# A Helical Minibinder for the Protein Component of Ribonuclease P

The target was the protein component of ribonuclease P from Alphaproteobacteria, part of the enzyme that trims the 5′ end of precursor tRNA.

Target sequence: MCSTLGDKNQSISSLKNRADFLRLNKSGKKWIAKNLIIQADEGTGEGRLRYGITVTKKTYKSAVKRNRIKRRLRALANDILKNKAIKNKDYVLIGRPSTLDAPYQTLEKDLIWCLKRMECHA

The starting design was a 75-residue minibinder with four helices.

Starting binder sequence: SREEEIERLMARLERLARKYDKSPEERRKARQFLRRARRLARRAKEVVEFAIDIYEVQGGLSAAEWQETFDRYLQ

Here is the predicted structure of the unmutated complex.
């Protein structure tokens, strides 16, 4: 992505390419908590934080449930990754079965813990 | 699947309870026990699945990391 306009709206963006998701799955650092998994790897070098979200059919066959998890993880990324994660890295948040209904505060604590364990907390 | 095995065992247990419980008091006590047994079985399944995911995702943990991870899990 070539644009850097609007620094506040451009401080965090989405991973867009399947190749980036595959790279993080193969070679990224990983940490698992009760309610989510996070992967991280070096970013593009533009100082931007990028993130993606994955919820597989193995987690839930129901698209409604997978979409609910995606919404919760997207909110979590905007609340936590934007403010508390090291920049110039790529992240993927992965849903677990309990992501669906865990208290949001518990999701926040799990993500912060994972970031600290992976040395990605800012 | 692991979940299916637990549900099969719980269904079998519930059928046996219905077959043998003869009085209202026995049925009430048995239902209380079965609710607890199902909760324990599902909790055990979840813990095992989490431990499996730790190996598959991270290749395991150090002893100190296992302790920290399980302490957090039980909160």
């Amino acid at each position: 992505m070539c644009s850097t306009l609007g620094d506040k709206n451009q401080s965090i963006s989405s991973l867009k390419n399947r190749a980036d998701f595959l790279r993080l799955n193969k070679s990224g650092k990983k940490w698992i908590a009760k309610n989510l998994i996070i992967q991280a790897d070096e970013g593009t070098g533009e100082g931007r934080l990028r993130y993606g979200i994955t919820v597989t059919k193995k987690t839930y066959k129901s698209a409604v449930k997978r979409n609910r998890i995606k919404r919760r993880l997207r909110a979590l990324a905007n609340d936590i990754l934007k403010n508390k994660a090291i920049k110039n890295k790529d992240y993927v948040l992965i849903g677990r079965p309990s992501t669906l209904d865990a208290p949001y505060q518990t999701l926040e604590k799990d993500l912060i813990w994972c970031l600290k364990r992976m040395e990605c907390h800012a | 699947s692991r979940e299916e095995e637990i549900e099969r065992l719980m269904a079998r247990l519930e059928r046996l309870a219905r077959k043998y419980d003869k009085s209202p008091e026995e049925r009430r006590k048995a239902r209380q026990f079965l609710r607890r047994a199902r909760r324990l079985a599902r909790r055990a399944k979840e813990v095992v699945e989490f431990a499996i995911d730790i190996y598959e995702v991270q290749g395991g943990l150090s002893a100190a990391e296992w302790q920290e991870t399980f302490d957090r899990y039980l909160q």

The site on the target combined strand residues Lys30, Trp31, Ile32, Ala33 and Ile37, loop residues Lys34 and Arg96, and a helical face bearing Asp110, Trp113 and Arg117. The binder met it with helices 3 and 4 and the loop between them.

All structures and effects on binding described here were computed with a predictive model, and none was measured. Every substitution was made in the binder, and each step was compared with the parent sequence, the best design up to that point.

## Helices 3 and 4 against the site

Step 1 combined Val57→Lys/Leu61→Pro/Glu68→Gln/Arg72→Leu. Val57 had rested against the target's Lys30 and Ile37, and Leu61 against its Trp31. Glu68 and Arg72 had both touched the target's Trp113 while forming salt bridges to Arg117 and Asp110, respectively. The calculation disfavored the set, and the binder could not be placed reliably. Removing both bridges and putting a positive charge near Lys30 may each have contributed.

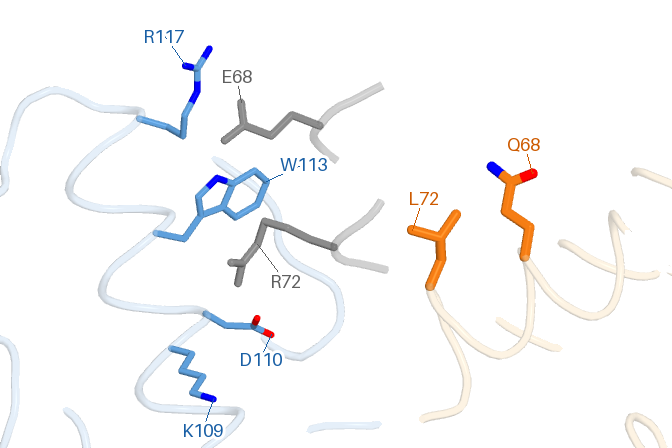
Arg72→Leu and Glu68→Gln near the target's Lys109, Asp110, Trp113 and Arg117, with the variant laid onto the parent's pose, old side chains in gray, new ones in orange and target residues in blue. In every panel, a dashed line is a polar contact in that particular model; only those that persist from model to model count as bonds in the text.

In step 2, the substitutions were Phe50→Ile/Asp53→Arg/Leu61→Lys/Thr69→Met. On the target, Phe50 had covered Ile32, Ala33 and Lys34, and Asp53 had touched Ile32 and paired with Arg96. Leu61 had lain against Trp31, and Thr69 against Trp113. This variant was less likely to bind, by the model, and had no dependable pose. One plausible cause was the arginine at 53, which would repel its former partner Arg96.

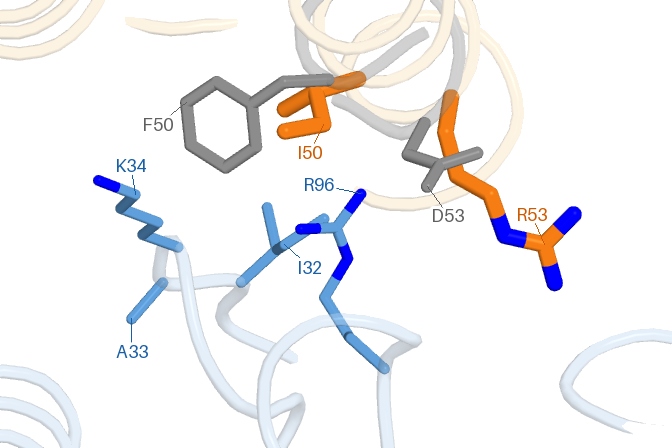
Phe50→Ile and Asp53→Arg near the target's Ile32, Ala33, Lys34 and Arg96, with the variant laid onto the parent's pose.

Step 3 tested Thr69→Trp alone, replacing a small side chain that lay against the target's Trp113. The modelled interaction got weaker, and no well-defined complex emerged. Although two indole rings can stack favorably, the space beside Trp113 was probably too tight for a second one.

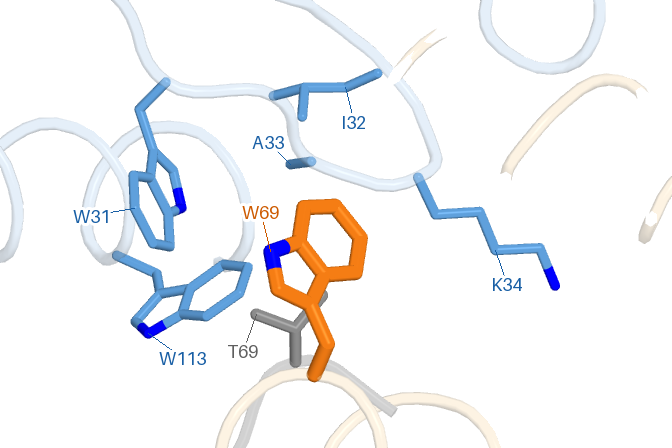
Thr69→Trp with the target's Trp31, Ile32, Ala33, Lys34 and Trp113.

Step 4 brought Phe50→Tyr/Gln58→Ile/Glu65→Lys/Glu68→Met. Phe50 had spanned the target's Ile32 to Lys34, while Gln58 had touched Trp31 and Ile32 and hydrogen-bonded to the Ile32 backbone. Both glutamates had paired with the target's Arg117, Glu65 also touching Trp31 and Glu68 Trp113. The combination was predicted to diminish binding and left the pose uncertain. Arg117 would have lost its acidic partners and gained a positive neighbor, a possible cause among several.

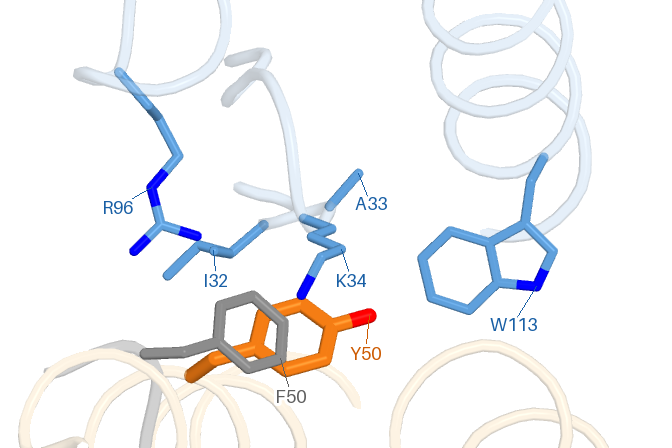
Phe50→Tyr with the target's Ile32, Ala33, Lys34, Arg96 and Trp113.

Phe50→Asp, in step 5, exchanged only the ring lying over the target's Ile32, Ala33 and Lys34. It was disfavored by the calculation, which found no convincing placement. Despite the nearby Lys34 and Arg96, a short carboxylate apparently could not replace a broad nonpolar surface, perhaps because burying a charge means stripping away its water.

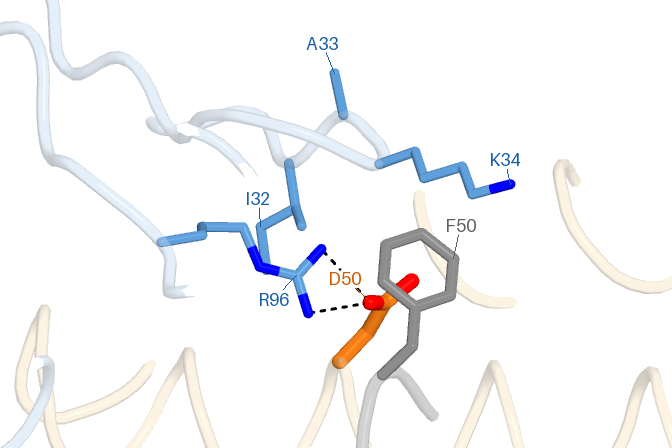
Phe50→Asp with the target's Ile32, Ala33, Lys34 and Arg96.

## Around the target's Trp31 and Arg117

Step 6 paired Ile54→Val/Glu65→Ala. Ile54 had contacted the target's Ile32, and Glu65 had leaned on Trp31 while bridging to Arg117. The pair was predicted to boost binding and became the parent sequence. Val54 still met Ile32, but Ala65 only grazed Arg117, and the binder's Val57 gained contact with Ile32 as Asp53 lost it. The contacts did not explain the gain, though they showed that the salt bridge from 65 was dispensable here.

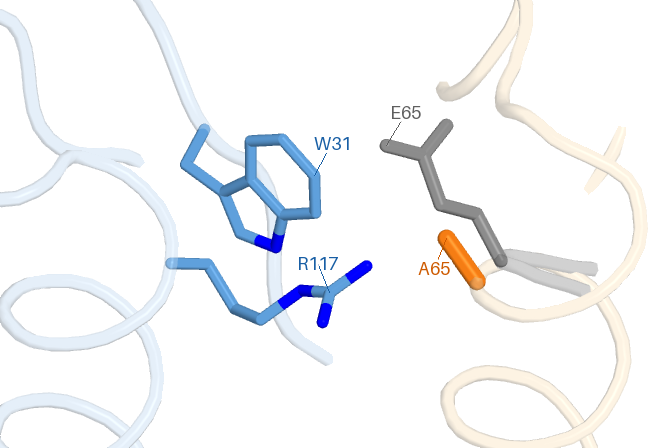
Glu65→Ala with the target's Trp31 and Arg117.

Gln58→Asn/Tyr73→Pro followed in step 7. Gln58 had held the target's Trp31 and Ile32, including the backbone hydrogen bond, and Tyr73 had lain along its Lys34. By the model, binding became less likely. Asn58 kept the glutamine's contacts, but Pro73 had no lasting partner and the pose shifted, separating the binder's Phe50 from Ala33 and Lys34 and breaking the Asp53 bridge to Arg96. Proline, lacking both the aromatic ring and a backbone NH, may have unsettled this end of the interface.

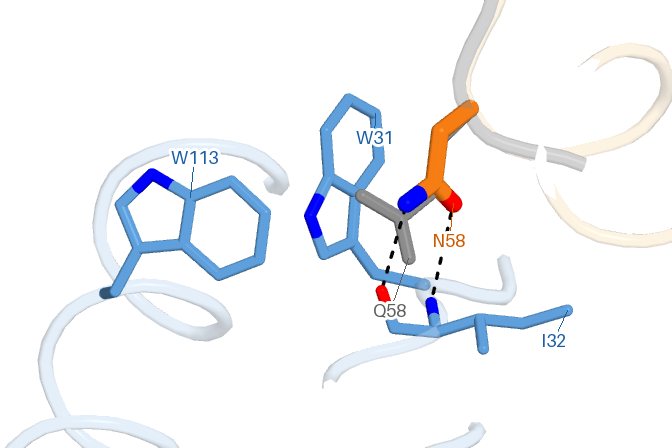
Gln58→Asn with the target's Trp31, Ile32 and Trp113, the old binder being laid onto the new pose.

Step 8 introduced Leu61→Asn/Glu68→Ala. Leu61 had touched the target's Trp31, while Glu68 had hydrogen-bonded to Trp113 and paired with Arg117. The result was a weaker modelled interaction. Asn61 merely brushed Lys30 and Trp31, and Ala68 scarcely reached its former partners. The binder's Thr69 and Arg72 gained packing on Ile32 and Asp110, respectively, which apparently did not offset the thinner coverage.

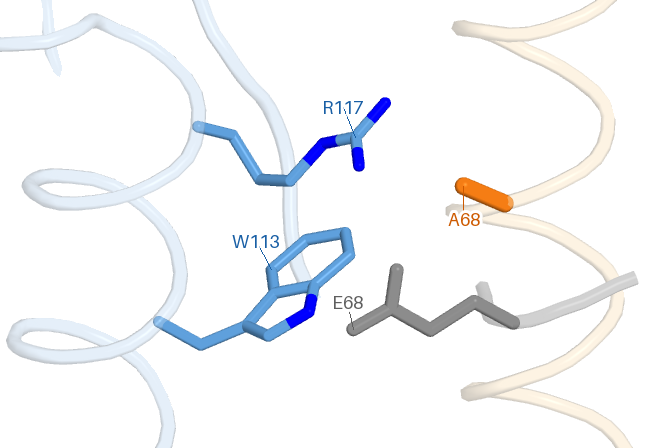
Glu68→Ala with the target's Trp113 and Arg117.

In step 9, Phe50→Leu/Glu68→Lys altered the ring that now contacted the target's Arg96 as well as Ile32 to Lys34, and the acid that engaged Trp113 and Arg117. The calculation strongly disfavored the pair and gave no trustworthy pose. Leucine lacks the flat face of phenylalanine, and lysine would oppose the charge of Arg117, so either could have been responsible.

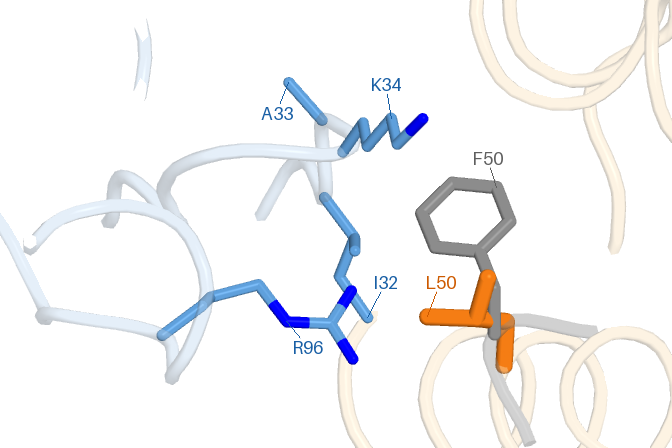
Phe50→Leu with the target's Ile32, Ala33, Lys34 and Arg96.

## The strand surface and the binder's core helices

Step 10 comprised Asp53→Glu/Val57→Ile/Gln58→Asn/Thr69→Pro. On the target, Asp53 had paired with Arg96, Val57 had fitted among Lys30, Ile32 and Ile37, Gln58 had met Trp31 and Ile32, and Thr69 had touched Trp113. Binding was predicted to diminish sharply, and the placement was unresolved. The first three changes preserved chemistry but altered size, which a close fit may not tolerate, and the proline could have distorted helix 4.

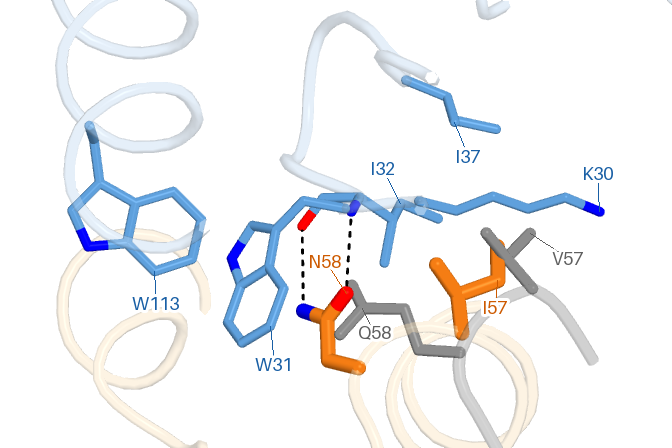
Val57→Ile and Gln58→Asn with the target's Lys30, Trp31, Ile32, Ile37 and Trp113.

Step 11 made Asp53→Glu/Val57→Asn, again changing the partner of the target's Arg96 and the valine among its Lys30, Ile32 and Ile37. The design was far less likely to bind, by the model, and settled into no clear pose. An amide would be poorly suited to a patch lined by isoleucines, although the longer acid could have shared the blame.

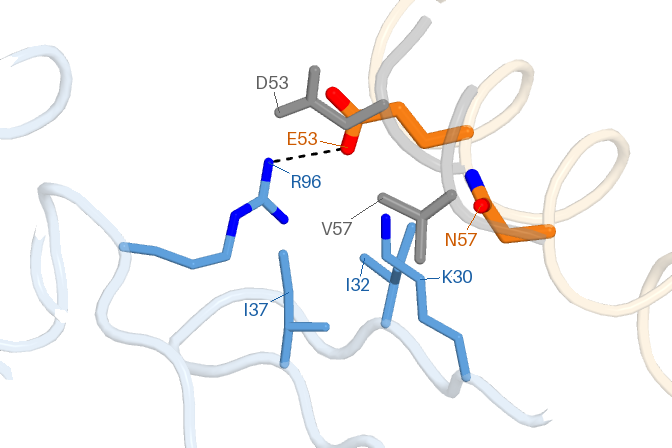
Val57→Asn and Asp53→Glu with the target's Lys30, Ile32, Ile37 and Arg96.

Step 12 was Ala37→Val, at a position in the binder's helix 2 that had no persistent contact with the target. The calculation favored it, and it was carried forward. Val37 stayed clear of the target too, so the effect was presumably indirect, perhaps through packing within the binder.

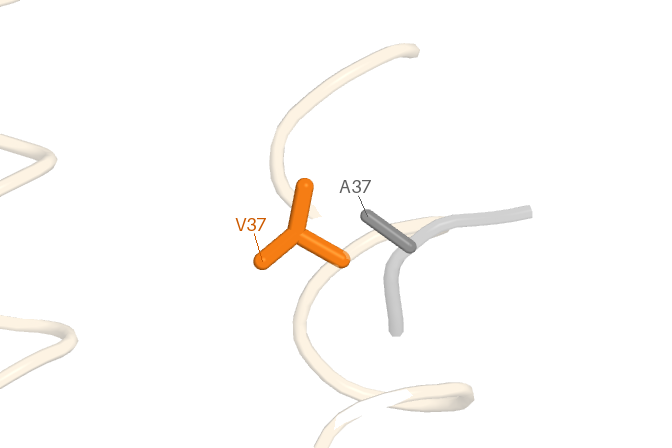
Ala37→Val in the binder, with no target residue close enough to be drawn.

Val54→Tyr/Gln58→Arg/Thr69→Trp/Arg72→Asn made up step 13. Val54, Gln58 and Thr69 had all touched the target's Ile32, with Gln58 also on Trp31 and Thr69 on Trp113. Arg72 had lain on Trp113 and bridged to Asp110. The modelled interaction got much weaker, with no credible pose. Three larger side chains probably crowded Ile32, and Trp69 had already been disfavored alone.

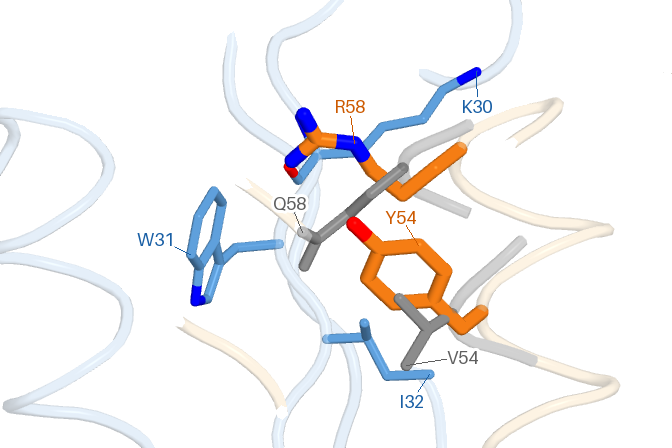
Gln58→Arg and Val54→Tyr with the target's Lys30, Trp31 and Ile32.

Step 14 joined Phe50→Leu/Ala65→Lys. Phe50 had covered the target's Ile32 to Lys34 and Arg96, and Ala65 by then rested on Trp31. A large loss of binding was predicted, and the complex was poorly defined. As in step 9, leucine at 50 came with a lysine near Arg117, so the loss of the ring could not be separated from possible charge repulsion.

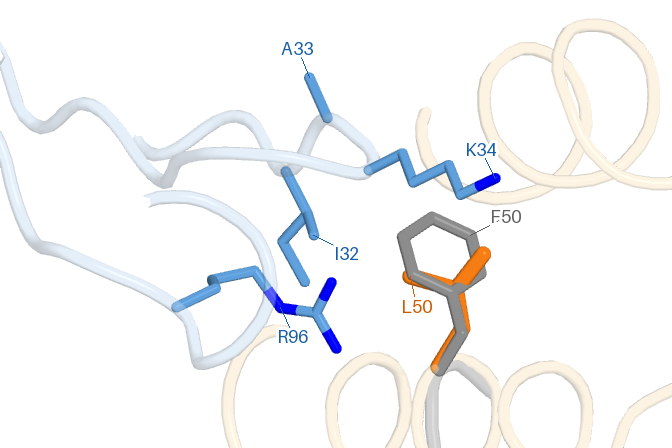
Phe50→Leu with the target's Ile32, Ala33, Lys34 and Arg96.

## Helix 4 and its neighbors

Step 15 involved Arg8→Glu/Gln58→Asn/Thr69→Pro/Arg72→His. The binder's Arg8 had no regular contact with the target. Gln58 had met the target's Trp31 and Ile32, Thr69 its Ile32 and Trp113, and Arg72 its Asp110 and Trp113. The calculation disfavored this variant. Glu8 remained out of contact, Pro69 touched Trp31, Ile32 and Trp113, and His72 hydrogen-bonded to Asp110 while staying on Trp113. Asn58 left its partners and only skimmed Lys30, and that withdrawal, or strain from the proline, may have been the cost.

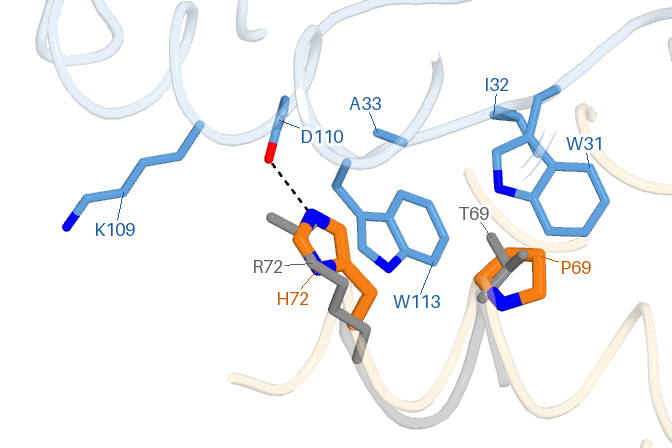
Arg72→His and Thr69→Pro with the target's Trp31, Ile32, Ala33, Lys109, Asp110 and Trp113.

In step 16, Val54→Ile/Trp66→Lys returned position 54 to its starting residue and replaced a tryptophan in helix 4. Val54 had contacted the target's Ile32, whereas Trp66 had no stable partner on the target. The modelled interaction got much stronger, and this became the parent sequence. Ile54 made only glancing contact with Ile32 and Lys66 made no steady contact, so the interface did not account for the gain. A change in the binder's own packing or surface was one possibility.

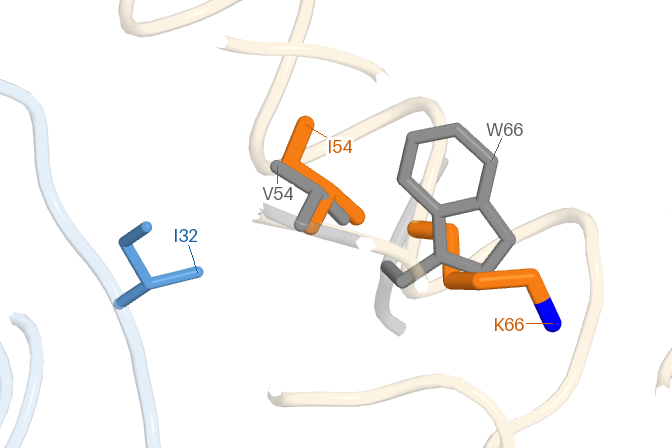
Val54→Ile and Trp66→Lys with the target's Ile32.

Step 17 combined Leu61→Ser/Ala63→Met/Ala65→Asp/Arg72→His. Leu61 had touched the target's Trp31, Ala63 had lain outside the interface, and Ala65 had only just reached Arg117. Arg72 had engaged the target's Asp110, Trp113 and Lys109 backbone. The set was more likely to bind, by the model, and was carried forward.

Ser61 and Met63 had no lasting target contacts. Asp65 lay against Trp31 and formed a salt bridge with Arg117, His72 hydrogen-bonded to Asp110 while resting on Trp113, and the binder's Thr69 gained a hydrogen bond to Trp31. These polar links may have outweighed the lost leucine contact, but no single substitution could be credited, and His72 had also appeared in the disfavored step 15.

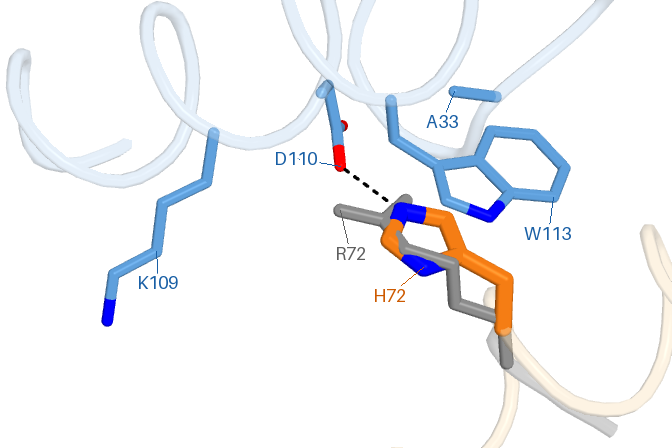
Arg72→His with the target's Ala33, Lys109, Asp110 and Trp113.

Step 18 tested Glu68→Met alone. In this parent, Glu68 simply lay against the target's Arg117, without a salt bridge. Predicted binding was essentially unchanged, and the parent was retained. Met68 made the same contact, suggesting that with Asp65 paired to Arg117, position 68 no longer needed a charge.

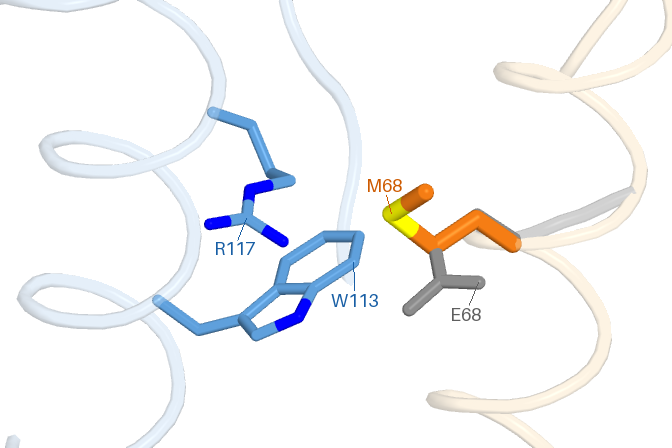
Glu68→Met with the target's Trp113 and Arg117.

Step 19 applied Asp53→Asn/Gln58→Met/Asp65→Glu/Tyr73→Phe. Asp53 and Asp65 had bridged to the target's Arg96 and Arg117, respectively, with Asp65 also on Trp31. Gln58 had held Trp31 and Ile32, and Tyr73 had touched Lys34. The modelled interaction stayed about the same, so the parent stood. Asn53 hydrogen-bonded to Arg96, Met58 kept the packing without the backbone bond, Glu65 touched only Trp31, and Phe73 remained on Lys34. Preserved shape seemed to matter more than these individual polar bonds, though opposing effects could have cancelled.

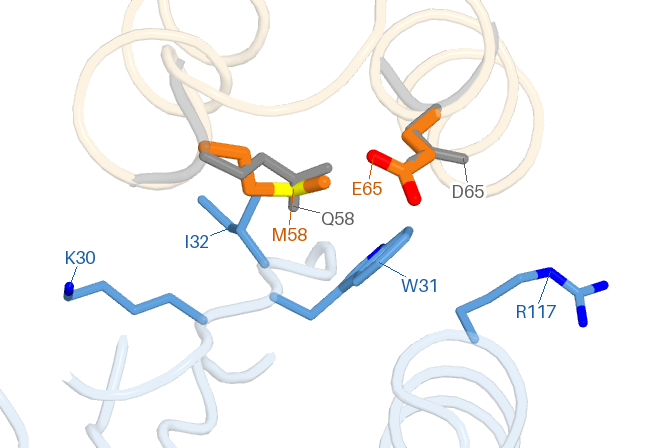
Gln58→Met and Asp65→Glu with the target's Lys30, Trp31, Ile32 and Arg117.

## The interface as a whole

The best design came from step 17 and differed from the start by Ala37→Val/Leu61→Ser/Ala63→Met/Glu65→Asp/Trp66→Lys/Arg72→His. The calculation favored it by a wide margin over the starting design and placed it on the target with confidence.

Final binder sequence: SREEEIERLMARLERLARKYDKSPEERRKARQFLRRVRRLARRAKEVVEFAIDIYEVQGGSSMADKQETFDHYLQ

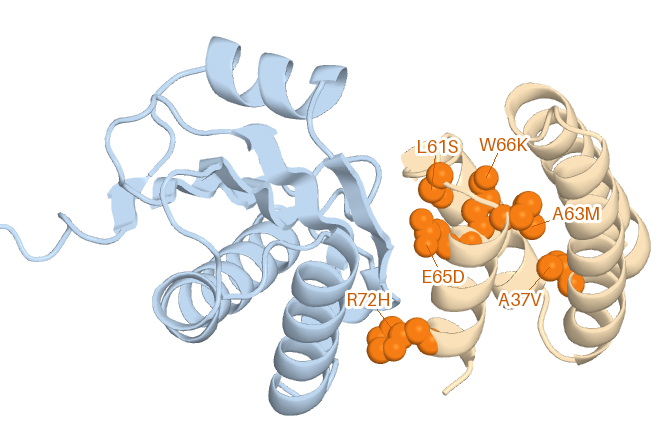
The whole final complex, with the target in pale blue, the binder in pale orange and side chains that differ from the start as orange spheres.

The predictions favored a close, largely nonpolar fit over the target's strands. The binder's Phe50 covered Ile32 to Lys34 and Arg96, and Val57 sat among Lys30, Trp31, Ile32 and Ile37. Every variant replacing either was disfavored, although only Phe50→Asp was tested alone. Position 69 suited a small threonine, which touched the target's Ile32 and Trp113 and hydrogen-bonded to Trp31. Position 58 suited a long, neutral side chain against Trp31 and Ile32, either glutamine or methionine, and position 73 an aromatic ring against Lys34.

At the polar edges, the model favored aspartate or asparagine at 53 facing the target's Arg96, and a hydrogen-bonding histidine or arginine at 72 facing Asp110 and Trp113. Asp65 paired with Arg117 in the best design, but that bridge was optional, and position 68 then accepted glutamate or methionine. Away from the interface, Val37 was favored, as was Lys66 together with Ile54.

The predictions argued against a charge at 50 and a tryptophan at 69. On the evidence of combined substitutions only, they also argued against positive side chains facing the target's Lys30, Arg96 or Arg117, added bulk around its Ile32, asparagine at 58, and proline in helix 4.